Point mutations in a minibinder against a DUF951 domain-containing protein

The target is a DUF951 domain-containing protein from the Terrabacteria group.

Target sequence: MVLEINLGDVVRLKKEHPCGGYDWQVVRLGADIGIKCLKCERRIILARSVFERRVKRFVTRASE

Starting binder sequence: GAALRAFAERFAARIFRRIGVDDPALVNMLANYLLKLMRNGGSVNDFFDWVEADVADDPELARRARRVSRQGRREFRRLRRQQ

In silico complex, binder last:
Amino acid sequence: MVLEINLGDVVRLKKEHPCGGYDWQVVRLGADIGIKCLKCERRIILARSVFERRVKRFVTRASE
Amino acid sequence: GAALRAFAERFAARIFRRIGVDDPALVNMLANYLLKLMRNGGSVNDFFDWVEADVADDPELARRARRVSRQGRREFRRLRRQQ
Repeated sequence: MVLEINLGDVVRLKKEHPCGGYDWQVVRLGADIGIKCLKCERRIILARSVFERRVKRFVTRASE
Repeated sequence: GAALRAFAERFAARIFRRIGVDDPALVNMLANYLLKLMRNGGSVNDFFDWVEADVADDPELARRARRVSRQGRREFRRLRRQQ
């Protein structure tokens, strides 16, 4: 099953960012997924497969 | 303790210096994270995974980070055995 990911979605990852933040906003889509930490504003890029493995749950869906 | 904090700070600073990152806030954040992992029995692999993720935007830094992280994982294991 392919995970649906949209710009603006907010996800919680299984492991916290070193800043202590849990939640990230999807800010870039493509072969890789760009996400921004909502606590410290740092942006990272993950391969799509890595992102899908690390997502614990969607907190907010932007398309709603 | 103070000795563990000093080790974590020196190790993280060395890793980022080898990568070529001059971002004191990032270095400090990752040093504190490494200390947390060491105190709580966490995996140093998580430290290196975040080091690599936080520089992934720059292809040159990303390449260096991967190389430095491979060497750093080996170095970290060696140093911890000797304590």

All structures and binding effects described here are model predictions, and experiments might show otherwise.

With tyrosine in place of the binder's Asp54, affinity is estimated to be close to that of the starting design. The aspartate, in helix 3, forms a salt bridge with target Arg42. Tyrosine instead hydrogen bonds to target His17 and lies against His17, Arg42 and Ile44. Meanwhile, binder Leu30 loses contact with target Pro18, and binder Trp50 loses its packing and hydrogen bond with target Glu16. These gains and losses may cancel, and the starting design remains the best so far.

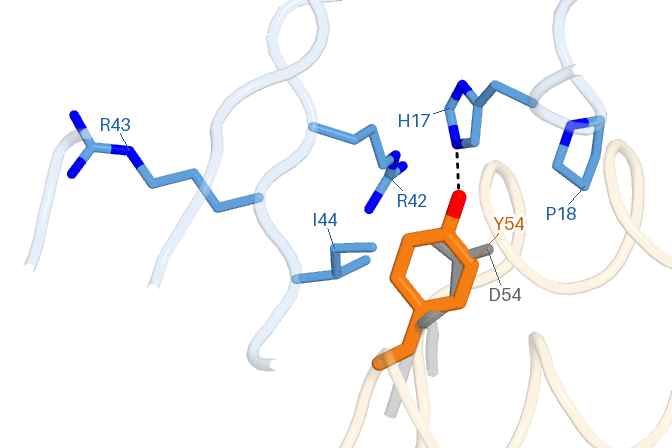
Tyrosine (orange) in place of binder Asp54 (gray), with target His17, Pro18, Arg42, Arg43 and Ile44 in blue. Dashes in these pictures mark polar contacts in a single prediction; a bond that most other predictions lack is treated as absent in the text.

When arginine is put in place of Leu26, in binder helix 2, predicted affinity holds. Leucine rests against target Arg42, whereas arginine brings a like charge close to it. Binder Asp23 loses its salt bridge to that residue, but binder Asp49 gains one with target Arg54, which may offset the cost. The mutation is not kept.

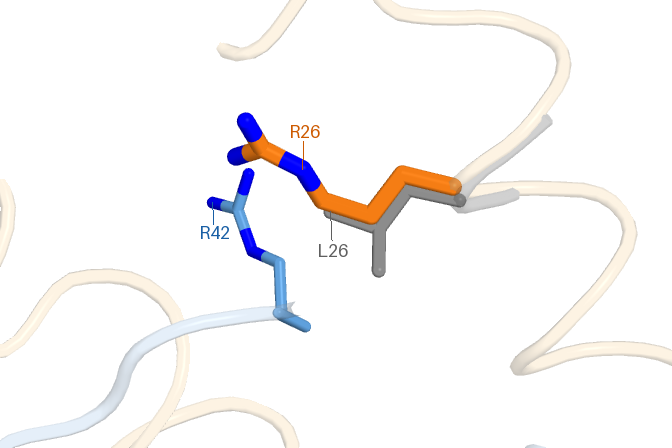
Arginine in place of binder Leu26, with target Arg42.

The design with tyrosine in place of Leu26 is predicted to be about as good a binder as the best so far. The ring lies against target Arg42, as leucine does, while binder Met29 loses contact with target His17. An aromatic side chain can apparently stand in for the aliphatic one without adding much, and leucine stays.

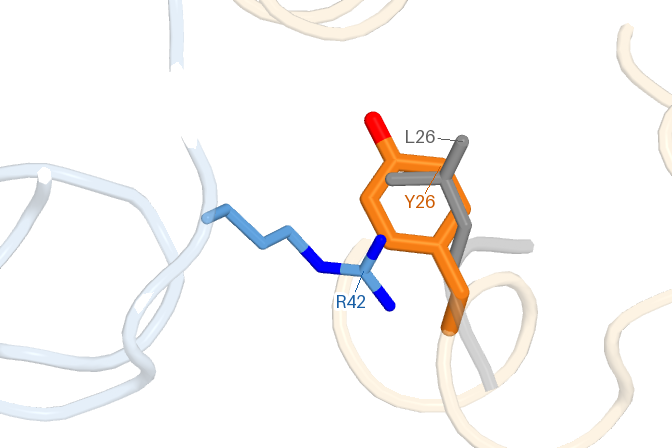
Tyrosine in place of binder Leu26, beside target Arg42.

With glutamate in place of Leu26, computed affinity seems lower than that of the best design so far. An acid might be expected to pair with target Arg42, which the leucine touches, but no reliable bound structure is obtained. The loss therefore cannot be traced to particular contacts, and the mutation is dropped.

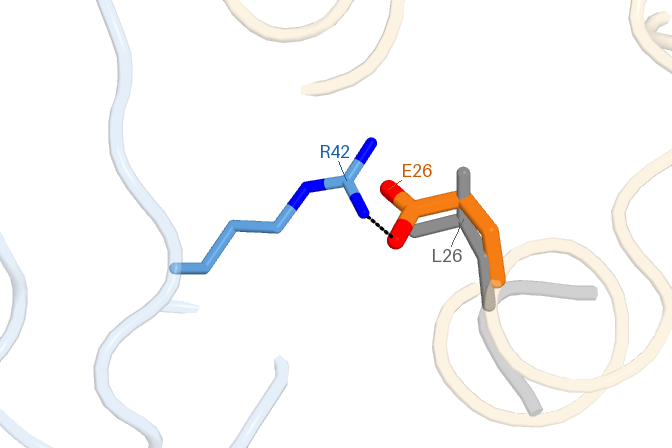
Glutamate in place of binder Leu26, with target Arg42.

Serine in place of Ala56 is predicted to make the binder hold the target far more tightly. In the loop after helix 3, alanine only grazes target Ile45. Serine sits against that residue and hydrogen bonds to its backbone, although binder Trp50 loses contact with target Ile44. The likely benefit is that a small hydroxyl satisfies a main-chain polar group while demanding little extra room. This becomes the best design so far, and Ser56 is carried forward.

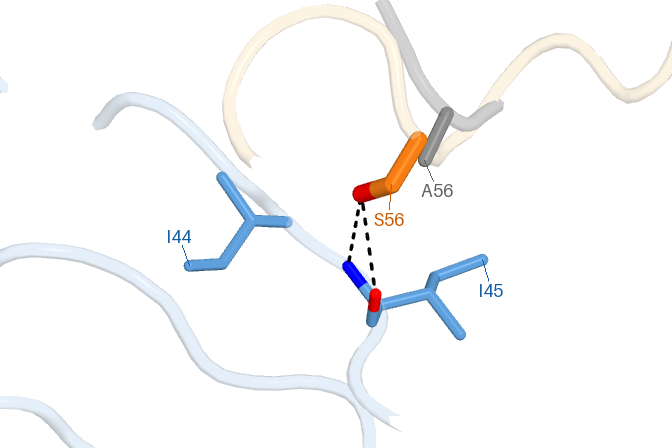
Serine in place of binder Ala56, with target Ile44 and Ile45.

In the predictions, methionine in place of Tyr33 appears to compromise binding relative to the Ser56 design. Both side chains reach from binder helix 2 to target Pro18, so the contacts alone do not explain the difference. Aromatic rings often stack well on proline, and a flexible methionine may be a poorer partner. Tyrosine is retained.

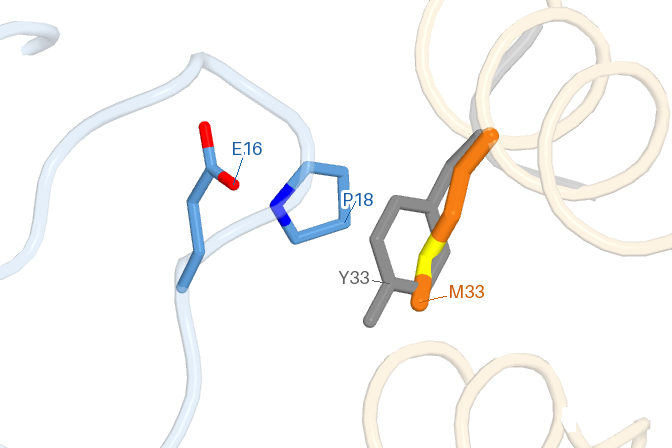
Methionine in place of binder Tyr33, with target Glu16 and Pro18.

With threonine in place of Trp50, affinity is estimated to be far lower than that of the best design so far. From binder helix 3, tryptophan spans target Glu16, His17, Pro18 and Trp24 and hydrogen bonds to the Glu16 backbone. The threonine design cannot be placed on the target with confidence. So short a side chain probably cannot replace the broad indole surface, and the mutation is rejected.

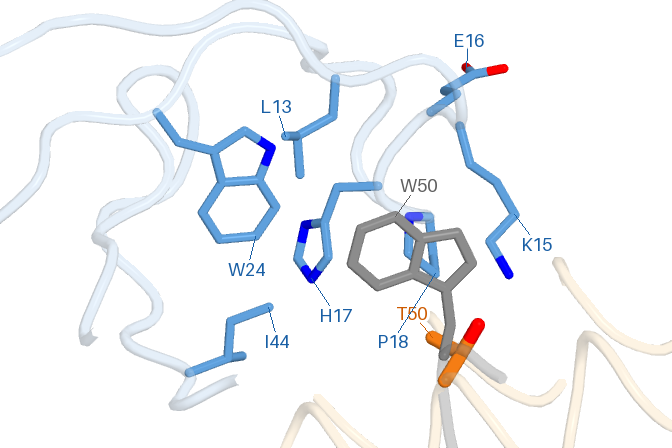
Threonine in place of binder Trp50, with target residues including Glu16, His17, Pro18 and Trp24.

When isoleucine is put in place of Trp50, predicted affinity falls steeply, and the bound arrangement is again uncertain. Isoleucine is hydrophobic, but it has neither a flat ring nor a side-chain donor for the backbone of target Glu16. Together with the threonine result, this suggests that the site needs more than a small or merely nonpolar residue. Trp50 stays.

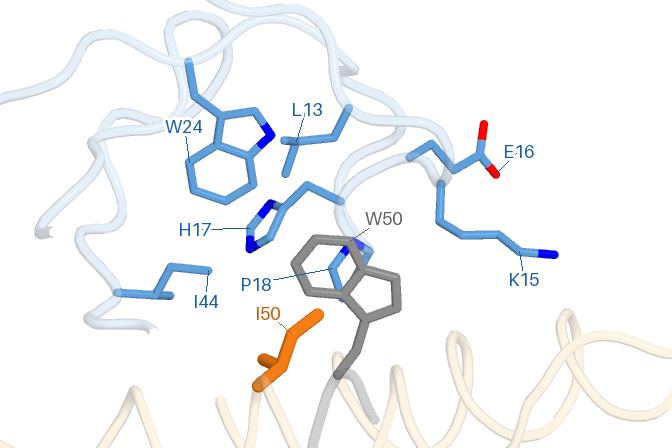
Isoleucine in place of binder Trp50, with target Leu13, Lys15, Glu16, His17, Pro18, Trp24 and Ile44.

The design with proline in place of Asp54 is predicted to be a much poorer binder than the best so far. In the Ser56 design, the aspartate touches and hydrogen bonds to target His17, and engages target Arg42 through a salt bridge and a backbone hydrogen bond. Proline trades these for a hydrogen bond between its backbone and that of target Ile45, while binder Ser56 loses its own bond to Ile45. Binder Trp50 regains target Ile44 and binder Asp57 forms a salt bridge with target Arg28, evidently without making up the loss. Proline lacks an amide hydrogen and may also distort the end of helix 3. Aspartate is kept.

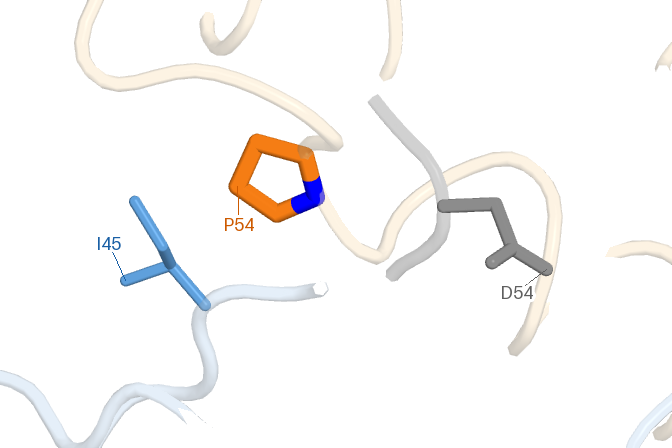
Proline in place of binder Asp54, with target Ile45 and the previous binder overlaid on the new pose.

With leucine in place of Asp57, computed affinity seems higher than that of the best design so far. Aspartate at this binder loop position touches target Ile45, while leucine lies against both Ile45 and Arg43. The added nonpolar contact may help, as may the removal of a carboxylate held close to the backbone beside a hydrophobic residue. The design with Ser56 and Leu57 is now the best so far.

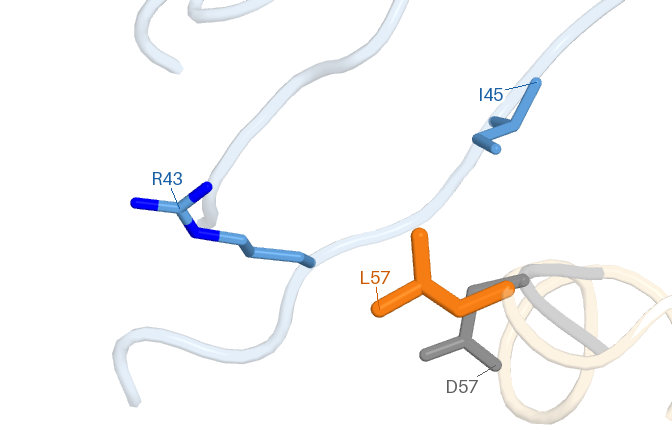
Leucine in place of binder Asp57, with target Arg43 and Ile45.

Phenylalanine in place of Leu57 is predicted to make the binder hold the target far less tightly. The ring keeps the contacts with target Arg43 and Ile45 and extends to Gly34 and Ile44. However, binder Asp54 loses its packing and backbone hydrogen bond with target Arg42. The bulky ring may be accommodated at the expense of its neighbors, so touching more of the target need not mean fitting it better. Leucine stays.

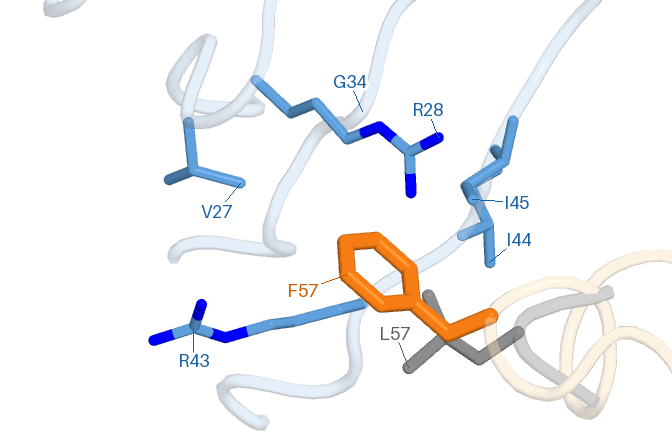
Phenylalanine in place of binder Leu57, with target residues including Gly34, Arg43, Ile44 and Ile45.

As modelled, glycine in place of Ala53 appears to weaken binding. The alanine methyl group, on binder helix 3, rests on target Ile44, which glycine scarcely reaches. Loss of this small hydrophobic contact is a plausible cause, as is the low helix propensity of glycine. Alanine is retained.

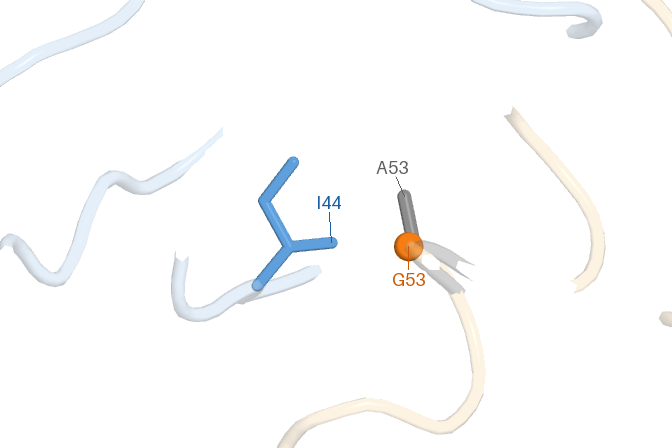
Glycine in place of binder Ala53, with target Ile44.

With glutamate in place of Leu57, affinity is estimated to be close to that of the best design so far, and leucine is kept. Glutamate preserves the packing on target Arg43 and Ile45, perhaps because it carries its charge farther out than aspartate does. Binder Asp54 loses the same contacts with target Arg42 as in the phenylalanine design, so their loss alone is unlikely to explain that design's large drop.

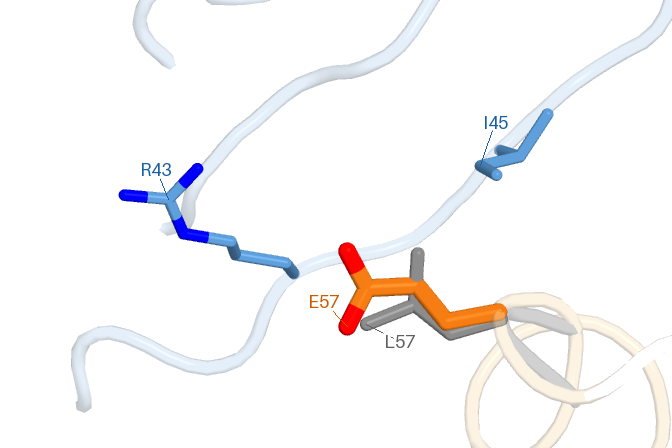
Glutamate in place of binder Leu57, with target Arg43 and Ile45.

When isoleucine is put in place of Leu57, predicted affinity is about unchanged. Isoleucine only brushes target Arg43 and Ile45, where leucine makes fuller contact. Close packing here thus seems dispensable, and the earlier gain may owe something to the removal of aspartate itself. The mutation is not adopted.

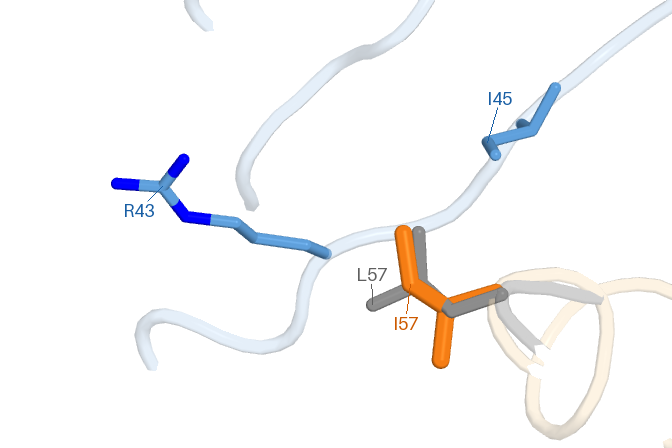
Isoleucine in place of binder Leu57, with target Arg43 and Ile45.

The design with serine in place of Pro24 is predicted to bind about as well as the best so far. The position lies early in binder helix 2, and neither residue makes a lasting contact with the target, which is consistent with a neutral result. Proline remains.

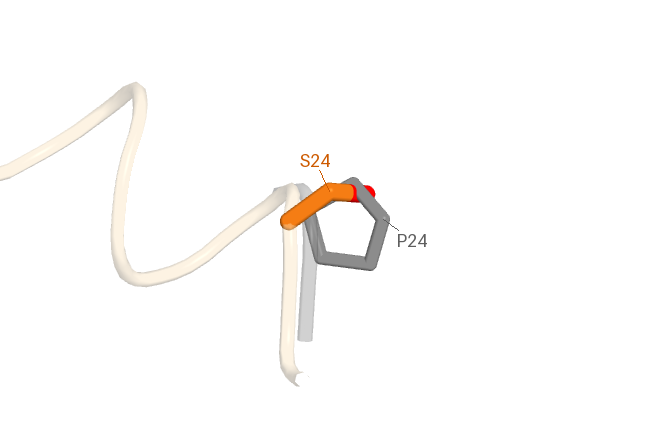
Serine in place of binder Pro24, with no target residue near enough to be drawn.

With histidine in place of Leu30, computed affinity seems to exceed that of the best design so far. Both residues meet target Pro18 from binder helix 2, and the only other change is the loss of the salt bridge between binder Asp54 and target Arg42. The contacts do not account for the gain, although a flat imidazole ring may suit the proline better than a branched chain does. His30 joins Ser56 and Leu57 in the best design so far.

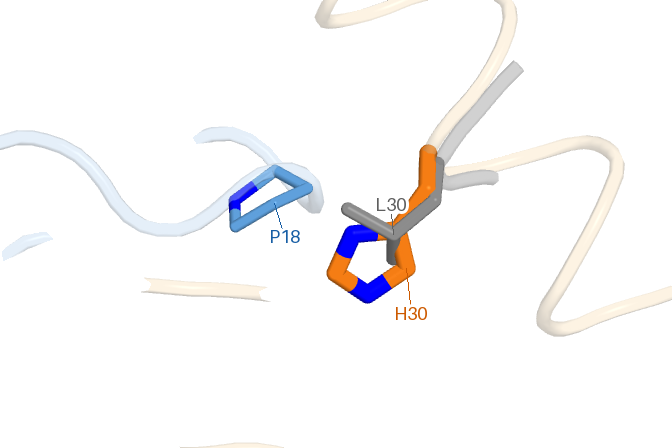
Histidine in place of binder Leu30, with target Pro18.

Asparagine in place of Met29 is predicted to leave the binder holding the target much as before. Methionine, in helix 2, covers target His17, Pro18 and Cys19, and the shorter asparagine keeps only Pro18 and Cys19. Binder Asp23 gains a salt bridge with target Arg42, which may compensate. Methionine is retained.

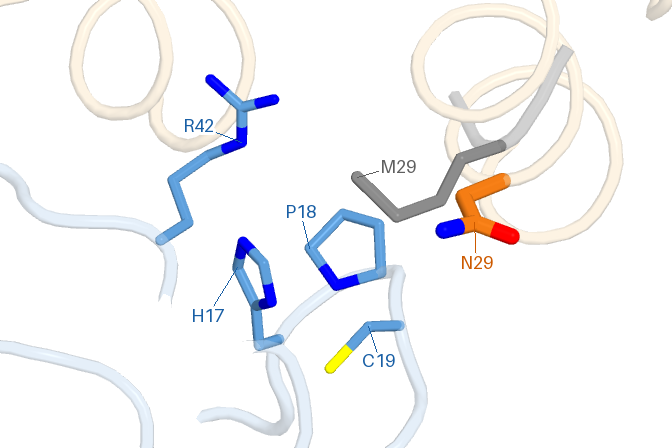
Asparagine in place of binder Met29, with target His17, Pro18, Cys19 and Arg42.

The best design overall has histidine in place of Leu30, serine in place of Ala56 and leucine in place of Asp57. It is predicted to bind far better than the starting design, and its interface is modelled with confidence.

Final binder sequence: GAALRAFAERFAARIFRRIGVDDPALVNMHANYLLKLMRNGGSVNDFFDWVEADVSLDPELARRARRVSRQGRREFRRLRRQQ

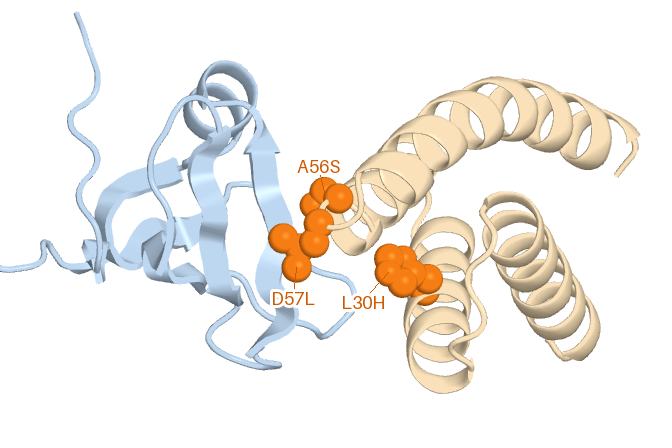
The whole final complex, with the target in pale blue, the binder in pale orange and the side chains that differ from the start as orange spheres.

The predictions favor a binder that covers both the target loop from Lys15 to Cys19 and the target strand from Arg42 to Ile45. At the loop, they favor tryptophan at binder position 50, which combines broad packing with a hydrogen bond to the backbone of target Glu16. Rings are preferred against target Pro18, with histidine over leucine at binder position 30 and tyrosine over methionine at 33. Binder Lys36 and Asp46 add salt bridges to target Glu16 and Lys15, respectively, although their contribution is untested.

Along the strand, the predictions favor alanine at binder position 53 against target Ile44, and serine at 56 to hydrogen bond to the backbone of target Ile45. Aspartate at binder position 54 links target His17 and Arg42, though tyrosine does about as well in the starting design. Leucine, isoleucine and glutamate serve similarly at binder position 57, and positions 24, 26 and 29 tolerate some change without benefit. The choices to avoid in the binder, as judged by predicted affinity, are above all threonine or isoleucine at 50, proline at 54, alanine at 56 and phenylalanine at 57, followed by glutamate at 26, glycine at 53 and aspartate at 57.